Target, a DNA starvation/stationary phase protection protein from Eubacteriales: MEKLNVYLADLVGAHAKLQNMHWNVVGEHFKMVHEYTETIYRQLYEYIDKVAEYMVMNGKRPFASLKDFAENTTIAQLKSEEYKAGEVVRYSLAIVRALKESAHEIHEETECYLLQGLLEEQIASYSKHIWFLNSMIQPSHR

Starting binder, a 66-residue minibinder: GRQALWERFQALVPQFERIFAGQDDEDILNDLFSTILQAFRMILRGDPEEDIAKALDGLKAKLDAQ

The two are predicted to dock like this:
Amino acid sequence: MEKLNVYLADLVGAHAKLQNMHWNVVGEHFKMVHEYTETIYRQLYEYIDKVAEYMVMNGKRPFASLKDFAENTTIAQLKSEEYKAGEVVRYSLAIVRALKESAHEIHEETECYLLQGLLEEQIASYSKHIWFLNSMIQPSHR
Amino acid sequence: GRQALWERFQALVPQFERIFAGQDDEDILNDLFSTILQAFRMILRGDPEEDIAKALDGLKAKLDAQ
């Protein structure tokens, strides 16, 4: 359950980082990345609620304060400044890979089939994002 | 099934990439990307399969028109 609370903090940290990049992306083709980062962080907002509600239903206390999230997230945060579209794509890929790995570890450790099912849906979504990001990142970087 | 729809989506992405490499009009590129992203979002959300199929048909028609 401690790993699940860290995953929750990472979902919150990832949401904040993606929203920062969503607001602050600049450069050629920035609108595509602007739309895509919103697609990710809106989905992560739903995942935050699902994970926290699972914890409450199982008698556990989810992290809930900004301080708790900031102190426990493993997702490195960015300064509030401009980011180029290429950087945002690379950061987004790293975020989704980190979330997938964390969800996978918890999935392998738990015997709770309800938690397994919840994480499987999220892992499947992360896998599609990783494919999409990889397919779209490097057409111009041979 | 849903796997087949995902594979249809995947098969369309290389065509977008080819257009992206050859197209200088940002409005055309933004419109094509918004269309492809809409189809992707429908797949992620688990929208009805017939709606996803229609979105993929529309995406293909737009890509073919370029």

The site is mostly helical. On the target it runs from His29, in a loop, through Met32, Glu35, Tyr36 and Thr39, and takes in a second stretch from Ser125 to Met136. The binder meets it with its first two helices. Every structure and binding outcome here comes from computation rather than experiment. Each step mutates the working design, the best binder so far, and is judged against it.

Step 1 is Gln10Lys+Glu17Leu, both in binder helix 1. Gln10 lies against target Trp131, while Glu17 only grazes target Ser135 and Met136. Predicted binding improves, and this becomes the working design. Lys10 keeps the tryptophan contact, Leu17 settles against Ser135, and binder Ile36 gains target Phe132. Lysine's long chain may suit the indole ring, and leucine is easier to bury than a carboxylate, but either could be responsible.

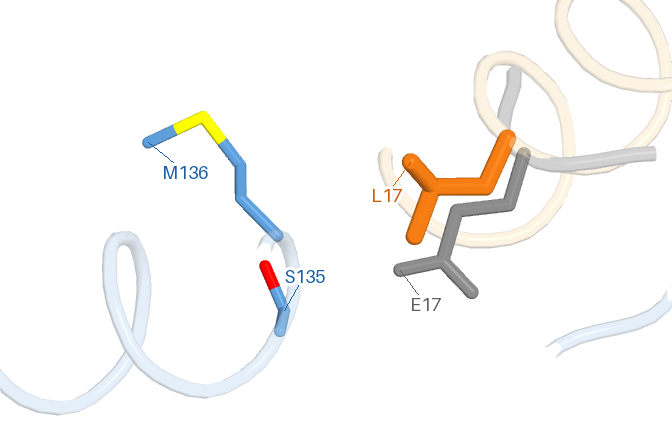
Glu17Leu beside target Ser135 and Met136, with the old side chain gray, the new one orange and target residues blue. Here and below, any dashes link polar atoms that lie close in one sampled model; only those that persist from model to model count as bonds in the text.

Step 2 is Ile36Leu+Phe40Ile, in helix 2. Ile36 touches target Phe132, and Phe40 spans target Tyr36, Lys128, His129 and Phe132. The computed effect is strongly unfavorable, so both mutations are dropped. Each new side chain reaches only Phe132. Beta-branched isoleucine may fit poorly at 40, though Leu36 could share the blame.

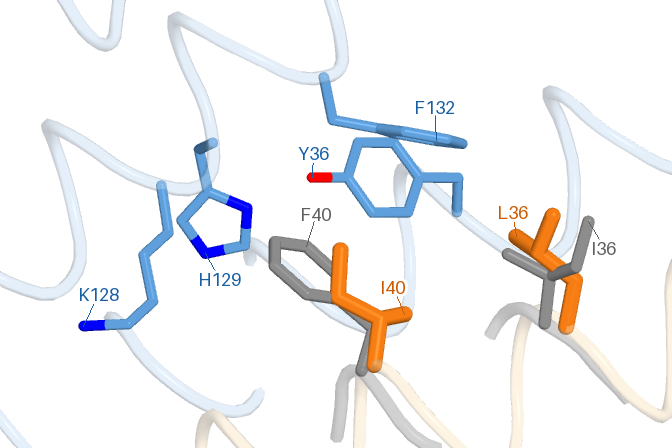
Phe40Ile and Ile36Leu with target Tyr36, Lys128, His129 and Phe132.

Step 3 is Glu26Met+Leu37Lys, in helix 2. Glu26 hydrogen-bonds to target His29 and sits near the like-charged target Glu28; Leu37 rests on target Glu35 and Tyr36. Predicted affinity is sharply lowered, and the pair is discarded. The model cannot place this binder reliably, so there are no new contacts to read. Burying a charge at 37 is one plausible cause.

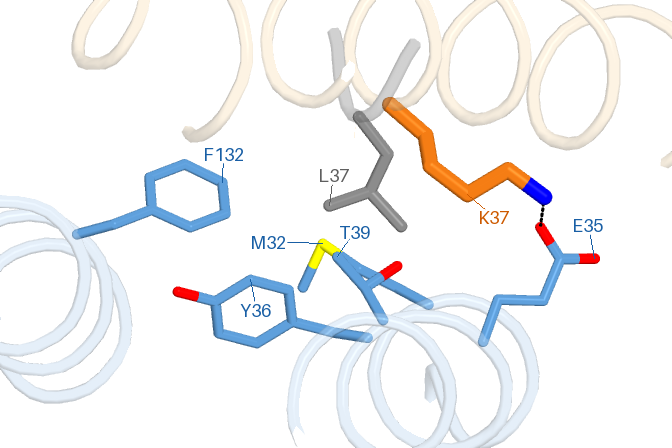
Leu37Lys with target Met32, Glu35, Tyr36, Thr39 and Phe132.

Step 4 is Leu17Asn+Ser34Lys. Leu17 leans on target Ser135, and Ser34, in helix 2, hydrogen-bonds to target Glu35. The modelled interface becomes neither clearly stronger nor weaker, so the working design stays. Asn17 bonds to the Ser135 backbone, while Lys34 only brushes Glu35 and forms no salt bridge. One hydrogen bond may simply offset another.

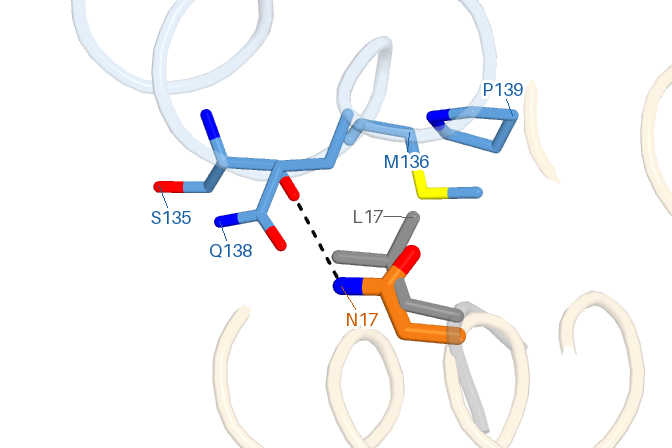
Leu17Asn with target Ser135, Met136, Gln138 and Pro139.

Step 5 is Leu17Lys+Phe20Tyr, in helix 1. Leu17 contacts target Ser135, and Phe20 covers target His29 and Met32. Predicted binding goes down, and neither is kept. Lys17 bonds to the Ser135 backbone. Tyr20 bonds to His29 but leaves Met32, and binder Glu26 loses its own bond to His29. The new polar contacts apparently fail to repay these losses.

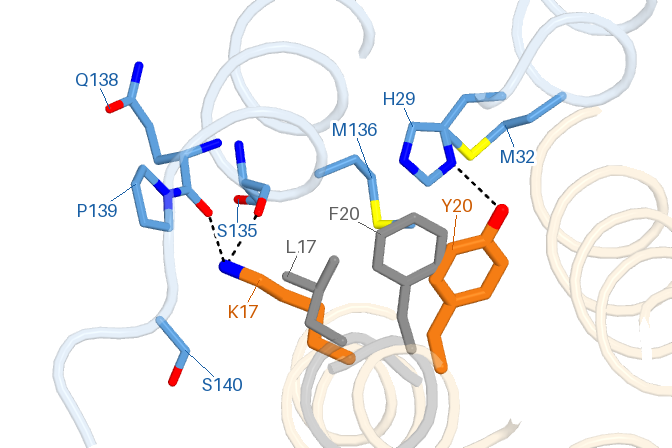
Phe20Tyr and Leu17Lys near target His29, Met32, Ser135 and Met136.

Step 6 is Lys10Trp+Leu37Lys. Lys10 lies along target Trp131, and Leu37 meets target Glu35 and Tyr36. Computed binding worsens greatly, and the variant is set aside. Again no trustworthy placement emerges. Lys37 is the mutation shared with step 3, which suggests that this spot needs a nonpolar side chain and leaves Trp10 hard to judge.

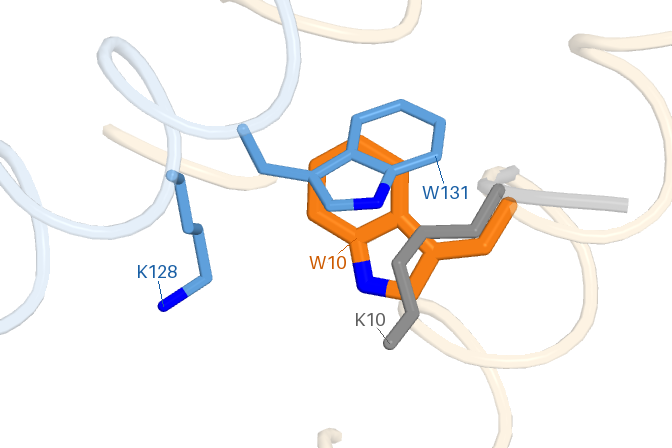
Lys10Trp with target Lys128 and Trp131, the variant overlaid on the earlier design's pose.

Step 7 is Phe20Gln+Arg41His. Phe20 sits on target His29 and Met32, while Arg41, in helix 2, lies against target Thr39 and hydrogen-bonds to it. The predicted effect is unfavorable, and the working design stands. Gln20 and His41 make only glancing contact with those partners. Glutamine lacks the broad ring face and histidine lacks arginine's reach, so both may contribute.

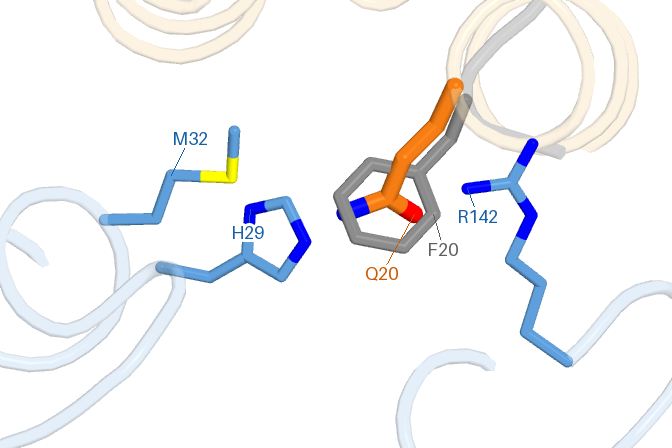
Phe20Gln with target His29, Met32 and Arg142.

Step 8 is Phe20Tyr+Phe33Ile. Phe20 touches target His29 and Met32; Phe33, in helix 2, bridges target Met32, Tyr36, Phe132 and Met136. Expected affinity is about unchanged, so nothing is adopted. Tyr20 keeps both partners this time and bonds to the Met32 backbone. Ile33 shifts toward target Lys31 and Glu35 while holding Met32, which binder Phe16 and Leu37 now also reach. This repacking may make up for the missing ring.

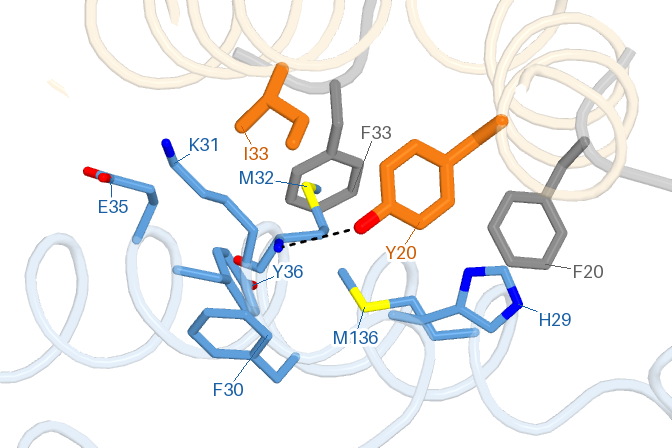
Phe33Ile and Phe20Tyr with target His29, Lys31, Met32, Glu35, Tyr36 and Met136.

Step 9 is Lys10Gln+Phe40Leu. Lys10 contacts target Trp131, and Phe40 fills the space among target Tyr36, Lys128, His129 and Phe132. The modelled interface becomes weaker, and both are dropped. Gln10, the starting residue, still touches Trp131, while Leu40 keeps only Tyr36 and Phe132. Either the smaller residue at 40 or the loss of lysine could account for it.

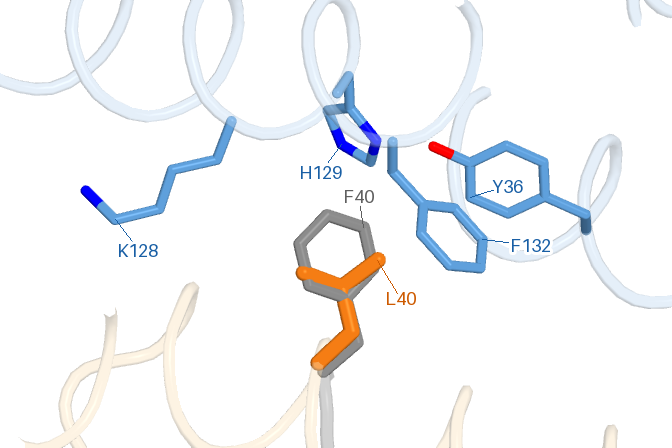
Phe40Leu with target Tyr36, Lys128, His129 and Phe132.

Step 10 is Ala21Trp+Ile43Asn. Ala21, in helix 1, has no lasting target contact; Ile43, in helix 2, rests against target Lys128. Predicted binding goes far down, and the pair is discarded. Trp21 finds no steady partner, and Asn43 trades packing for a hydrogen bond to Lys128. The lysine's hydrocarbon stem may prefer a nonpolar neighbor, though the bulky tryptophan could also do harm.

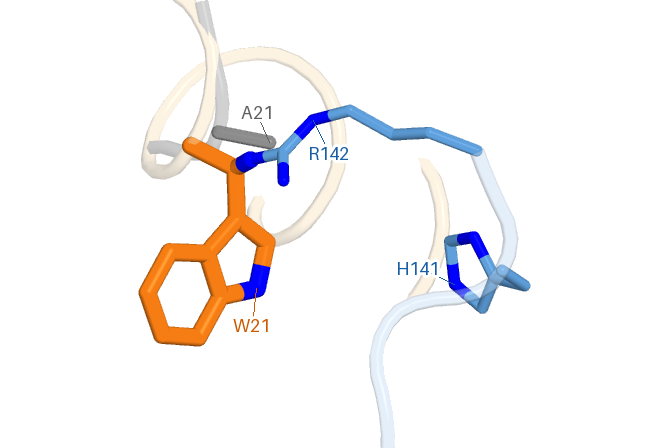
Ala21Trp with target His141 and Arg142.

Step 11 is Ala4Gly+Phe40Leu. Ala4, in helix 1, is out of contact with the target, while Phe40 touches target Tyr36, Lys128, His129 and Phe132. Computed binding roughly holds, and the working design stays. Gly4 touches nothing and Leu40 only Phe132, so shedding contacts at 40 need not be costly. If Gly4 is neutral, the decline in step 9 points toward the loss of Lys10.

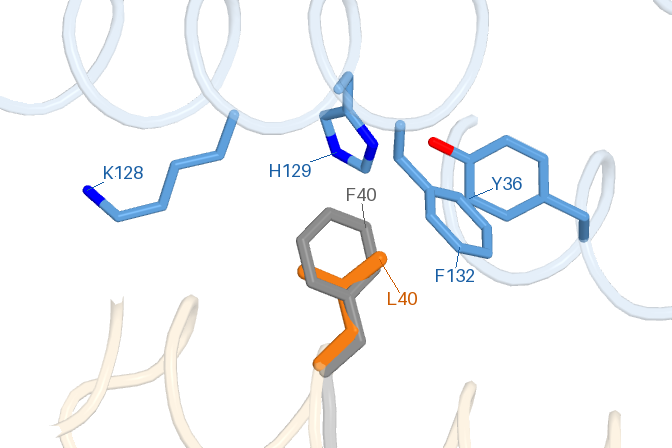
Phe40Leu shown against target Tyr36, Lys128, His129 and Phe132.

Step 12 is Phe20Leu+Leu44Gln. Phe20 covers target His29 and Met32, and Leu44, in helix 2, nestles among target Ser125, Lys128 and His129. The predicted effect is strongly unfavorable, so neither is kept. Leu20 retains both partners, and Gln44 hydrogen-bonds to Ser125 and His129. Those bonds may not repay the cost of stripping water from an amide, although losing the ring at 20 may also matter.

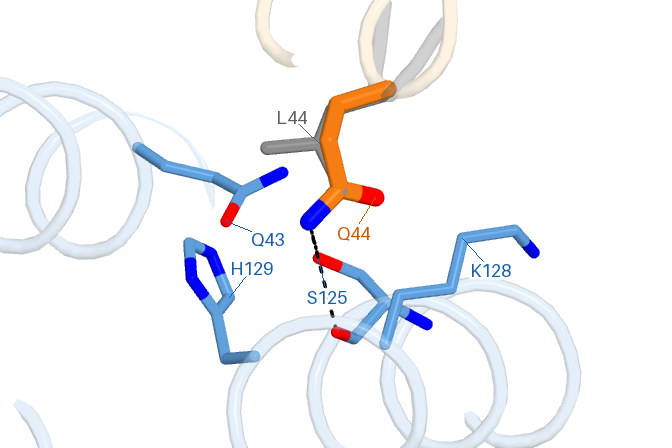
Leu44Gln with target Gln43, Ser125, Lys128 and His129.

Step 13 is Lys10Arg+Leu44Ala. Lys10 lies on target Trp131, and Leu44 on target Ser125, Lys128 and His129. Modelled affinity is greatly lowered, and the variant is set aside. Arg10 preserves the charge and the contact, but Ala44 only skims target Gln43 and Ser125, and binder Val13 and Phe33 lose target Phe132. The space vacated at 44 is the likelier cause.

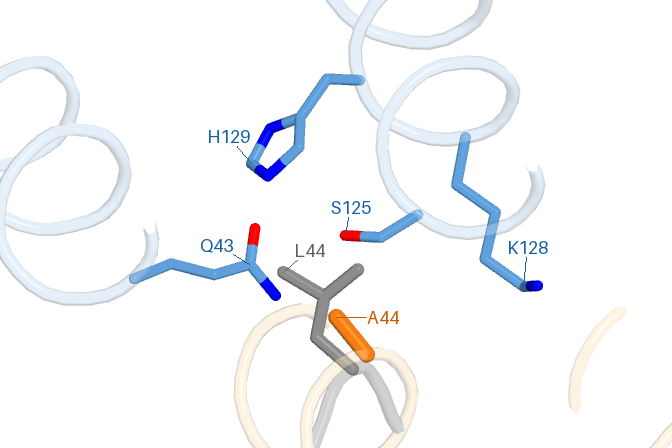
Leu44Ala with target Gln43, Ser125, Lys128 and His129.

Step 14 is Phe33His+Ile43Met. Phe33 reaches target Met32, Tyr36, Phe132 and Met136, while Ile43 touches target Lys128. The predicted interface becomes much weaker, and both are dropped. His33 hydrogen-bonds to target Glu35 and the Met32 backbone, leaving the other three partners, and Met43 makes no stable contact. Since Ile33 was tolerated without those partners, histidine's polarity or the loss at 43 may explain the difference.

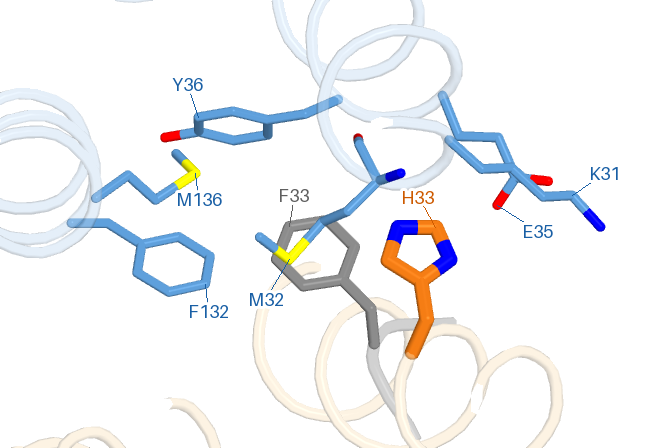
Phe33His with target Lys31, Met32, Glu35, Tyr36, Phe132 and Met136.

Step 15 is Leu17Asp+Leu44Met. Leu17 meets target Ser135, and Leu44 meets target Ser125, Lys128 and His129. Computed binding goes down steeply, so the working design stands. Asp17 leaves Ser135 and only grazes target Ser140, while Met44 keeps all three partners. An acid at 17 looks suspect, given that step 1 removed one, but flexible methionine may also fit less snugly than leucine.

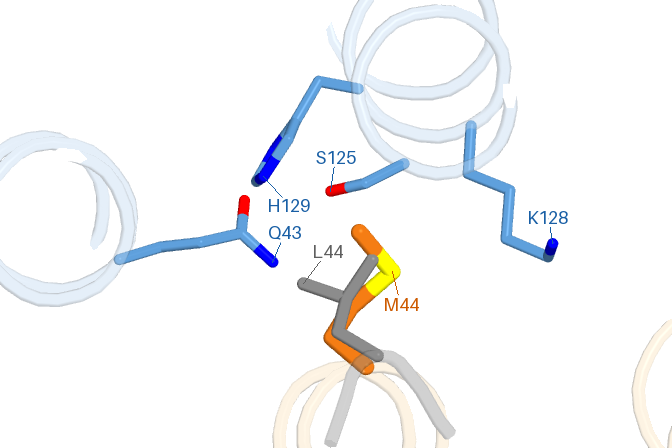
Leu44Met with target Gln43, Ser125, Lys128 and His129.

Step 16 is Pro14Gln+Arg18Ala, in helix 1, where neither old residue holds a target contact. Predicted binding improves, and this becomes the working design. Gln14 lightly touches target Trp131 and Ser135, and Ala18 touches nothing. Elsewhere, binder Leu37 gains target Phe132, and binder Glu26 settles against target His29, clear of Glu28. The new side chains' contacts explain little; replacing a proline may steady the helix.

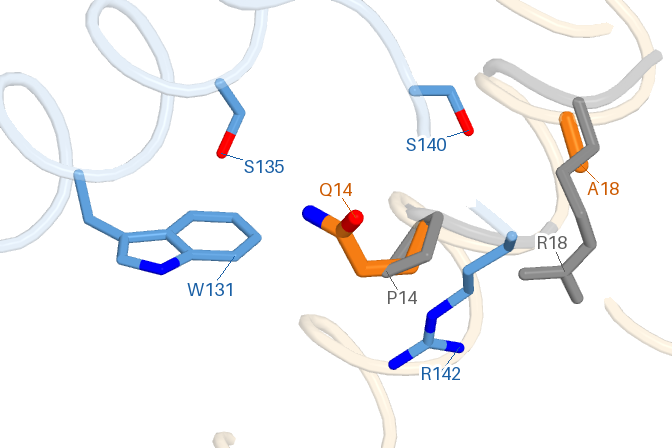
Pro14Gln and Arg18Ala with target Trp131, Ser135, Ser140 and Arg142.

Step 17 is Leu17Gln+Leu44Asn. Leu17 rests on target Ser135, and Leu44 on target Ser125, Lys128 and His129. The modelled effect is unfavorable, and neither is kept. Gln17 bonds to the Ser135 backbone, as the tolerated Asn17 did. Asn44 bonds to Ser125 but gives up the leucine's packing, which makes it the more probable cause.

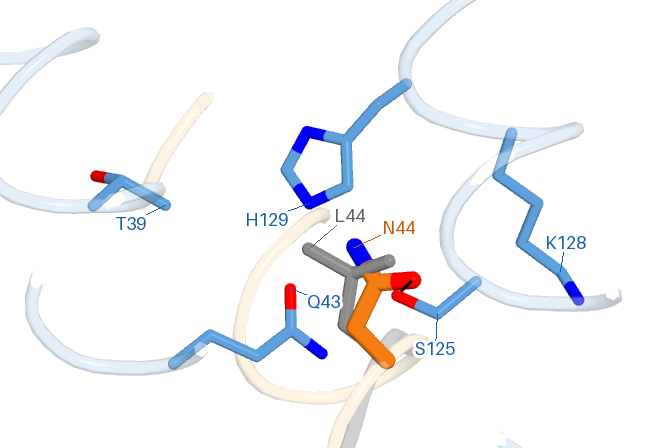
Leu44Asn with target Thr39, Gln43, Ser125, Lys128 and His129.

Step 18 is Gln14Ser+Ala18Tyr. Gln14 brushes target Trp131 and Ser135, while Ala18 has no target partner. Predicted affinity is neither clearly raised nor lowered, and the working design stays. Neither new residue makes a lasting contact. The gain in step 16 therefore probably owes more to removing proline or arginine than to their particular replacements.

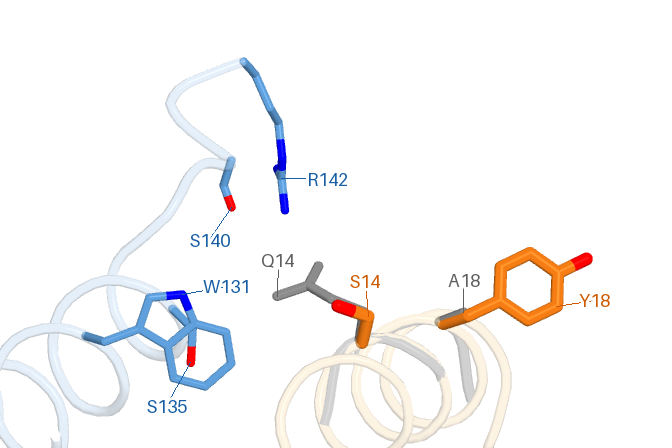
Gln14Ser and Ala18Tyr with target Trp131, Ser135, Ser140 and Arg142.

The best design overall comes from step 16 and carries Gln10Lys+Pro14Gln+Glu17Leu+Arg18Ala: GRQALWERFKALVQQFLAIFAGQDDEDILNDLFSTILQAFRMILRGDPEEDIAKALDGLKAKLDAQ

It is predicted to bind far better than the start, with a confidently modelled interface in which binder Arg41 also forms a salt bridge with target Glu35.

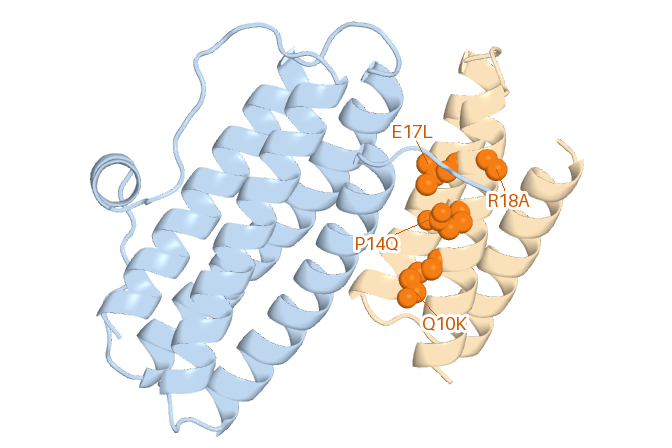
The whole final complex, with the target pale blue, the binder pale orange and side chains that differ from the start as orange spheres.

For this target, the predictions favor a largely nonpolar face on binder helix 2, though paired mutations make each assignment an inference. They favor Leu37 against target Tyr36 and Phe132, Ile43 against target Lys128, and Leu44 among target Ser125, Lys128 and His129. Binder positions 33 and 40 make the broadest contacts as phenylalanines, although isoleucine at 33 and leucine at 40 can be tolerated. Arg41 and Ser34 supply polar links to target Thr39 and Glu35.

On binder helix 1, the predictions favor Trp6 and Lys10 beside target Trp131, Phe9 and Val13 against target Phe132, and an aromatic ring at 20 over target His29 and Met32. Position 17 takes leucine or a small neutral amide beside target Ser135, while 14 and 18 accept varied residues once proline and arginine are gone. The predictions argue against lysine at 37, an acid at 17, a small or polar residue at 44, and trading nonpolar packing for hydrogen bonds at 33 or 43.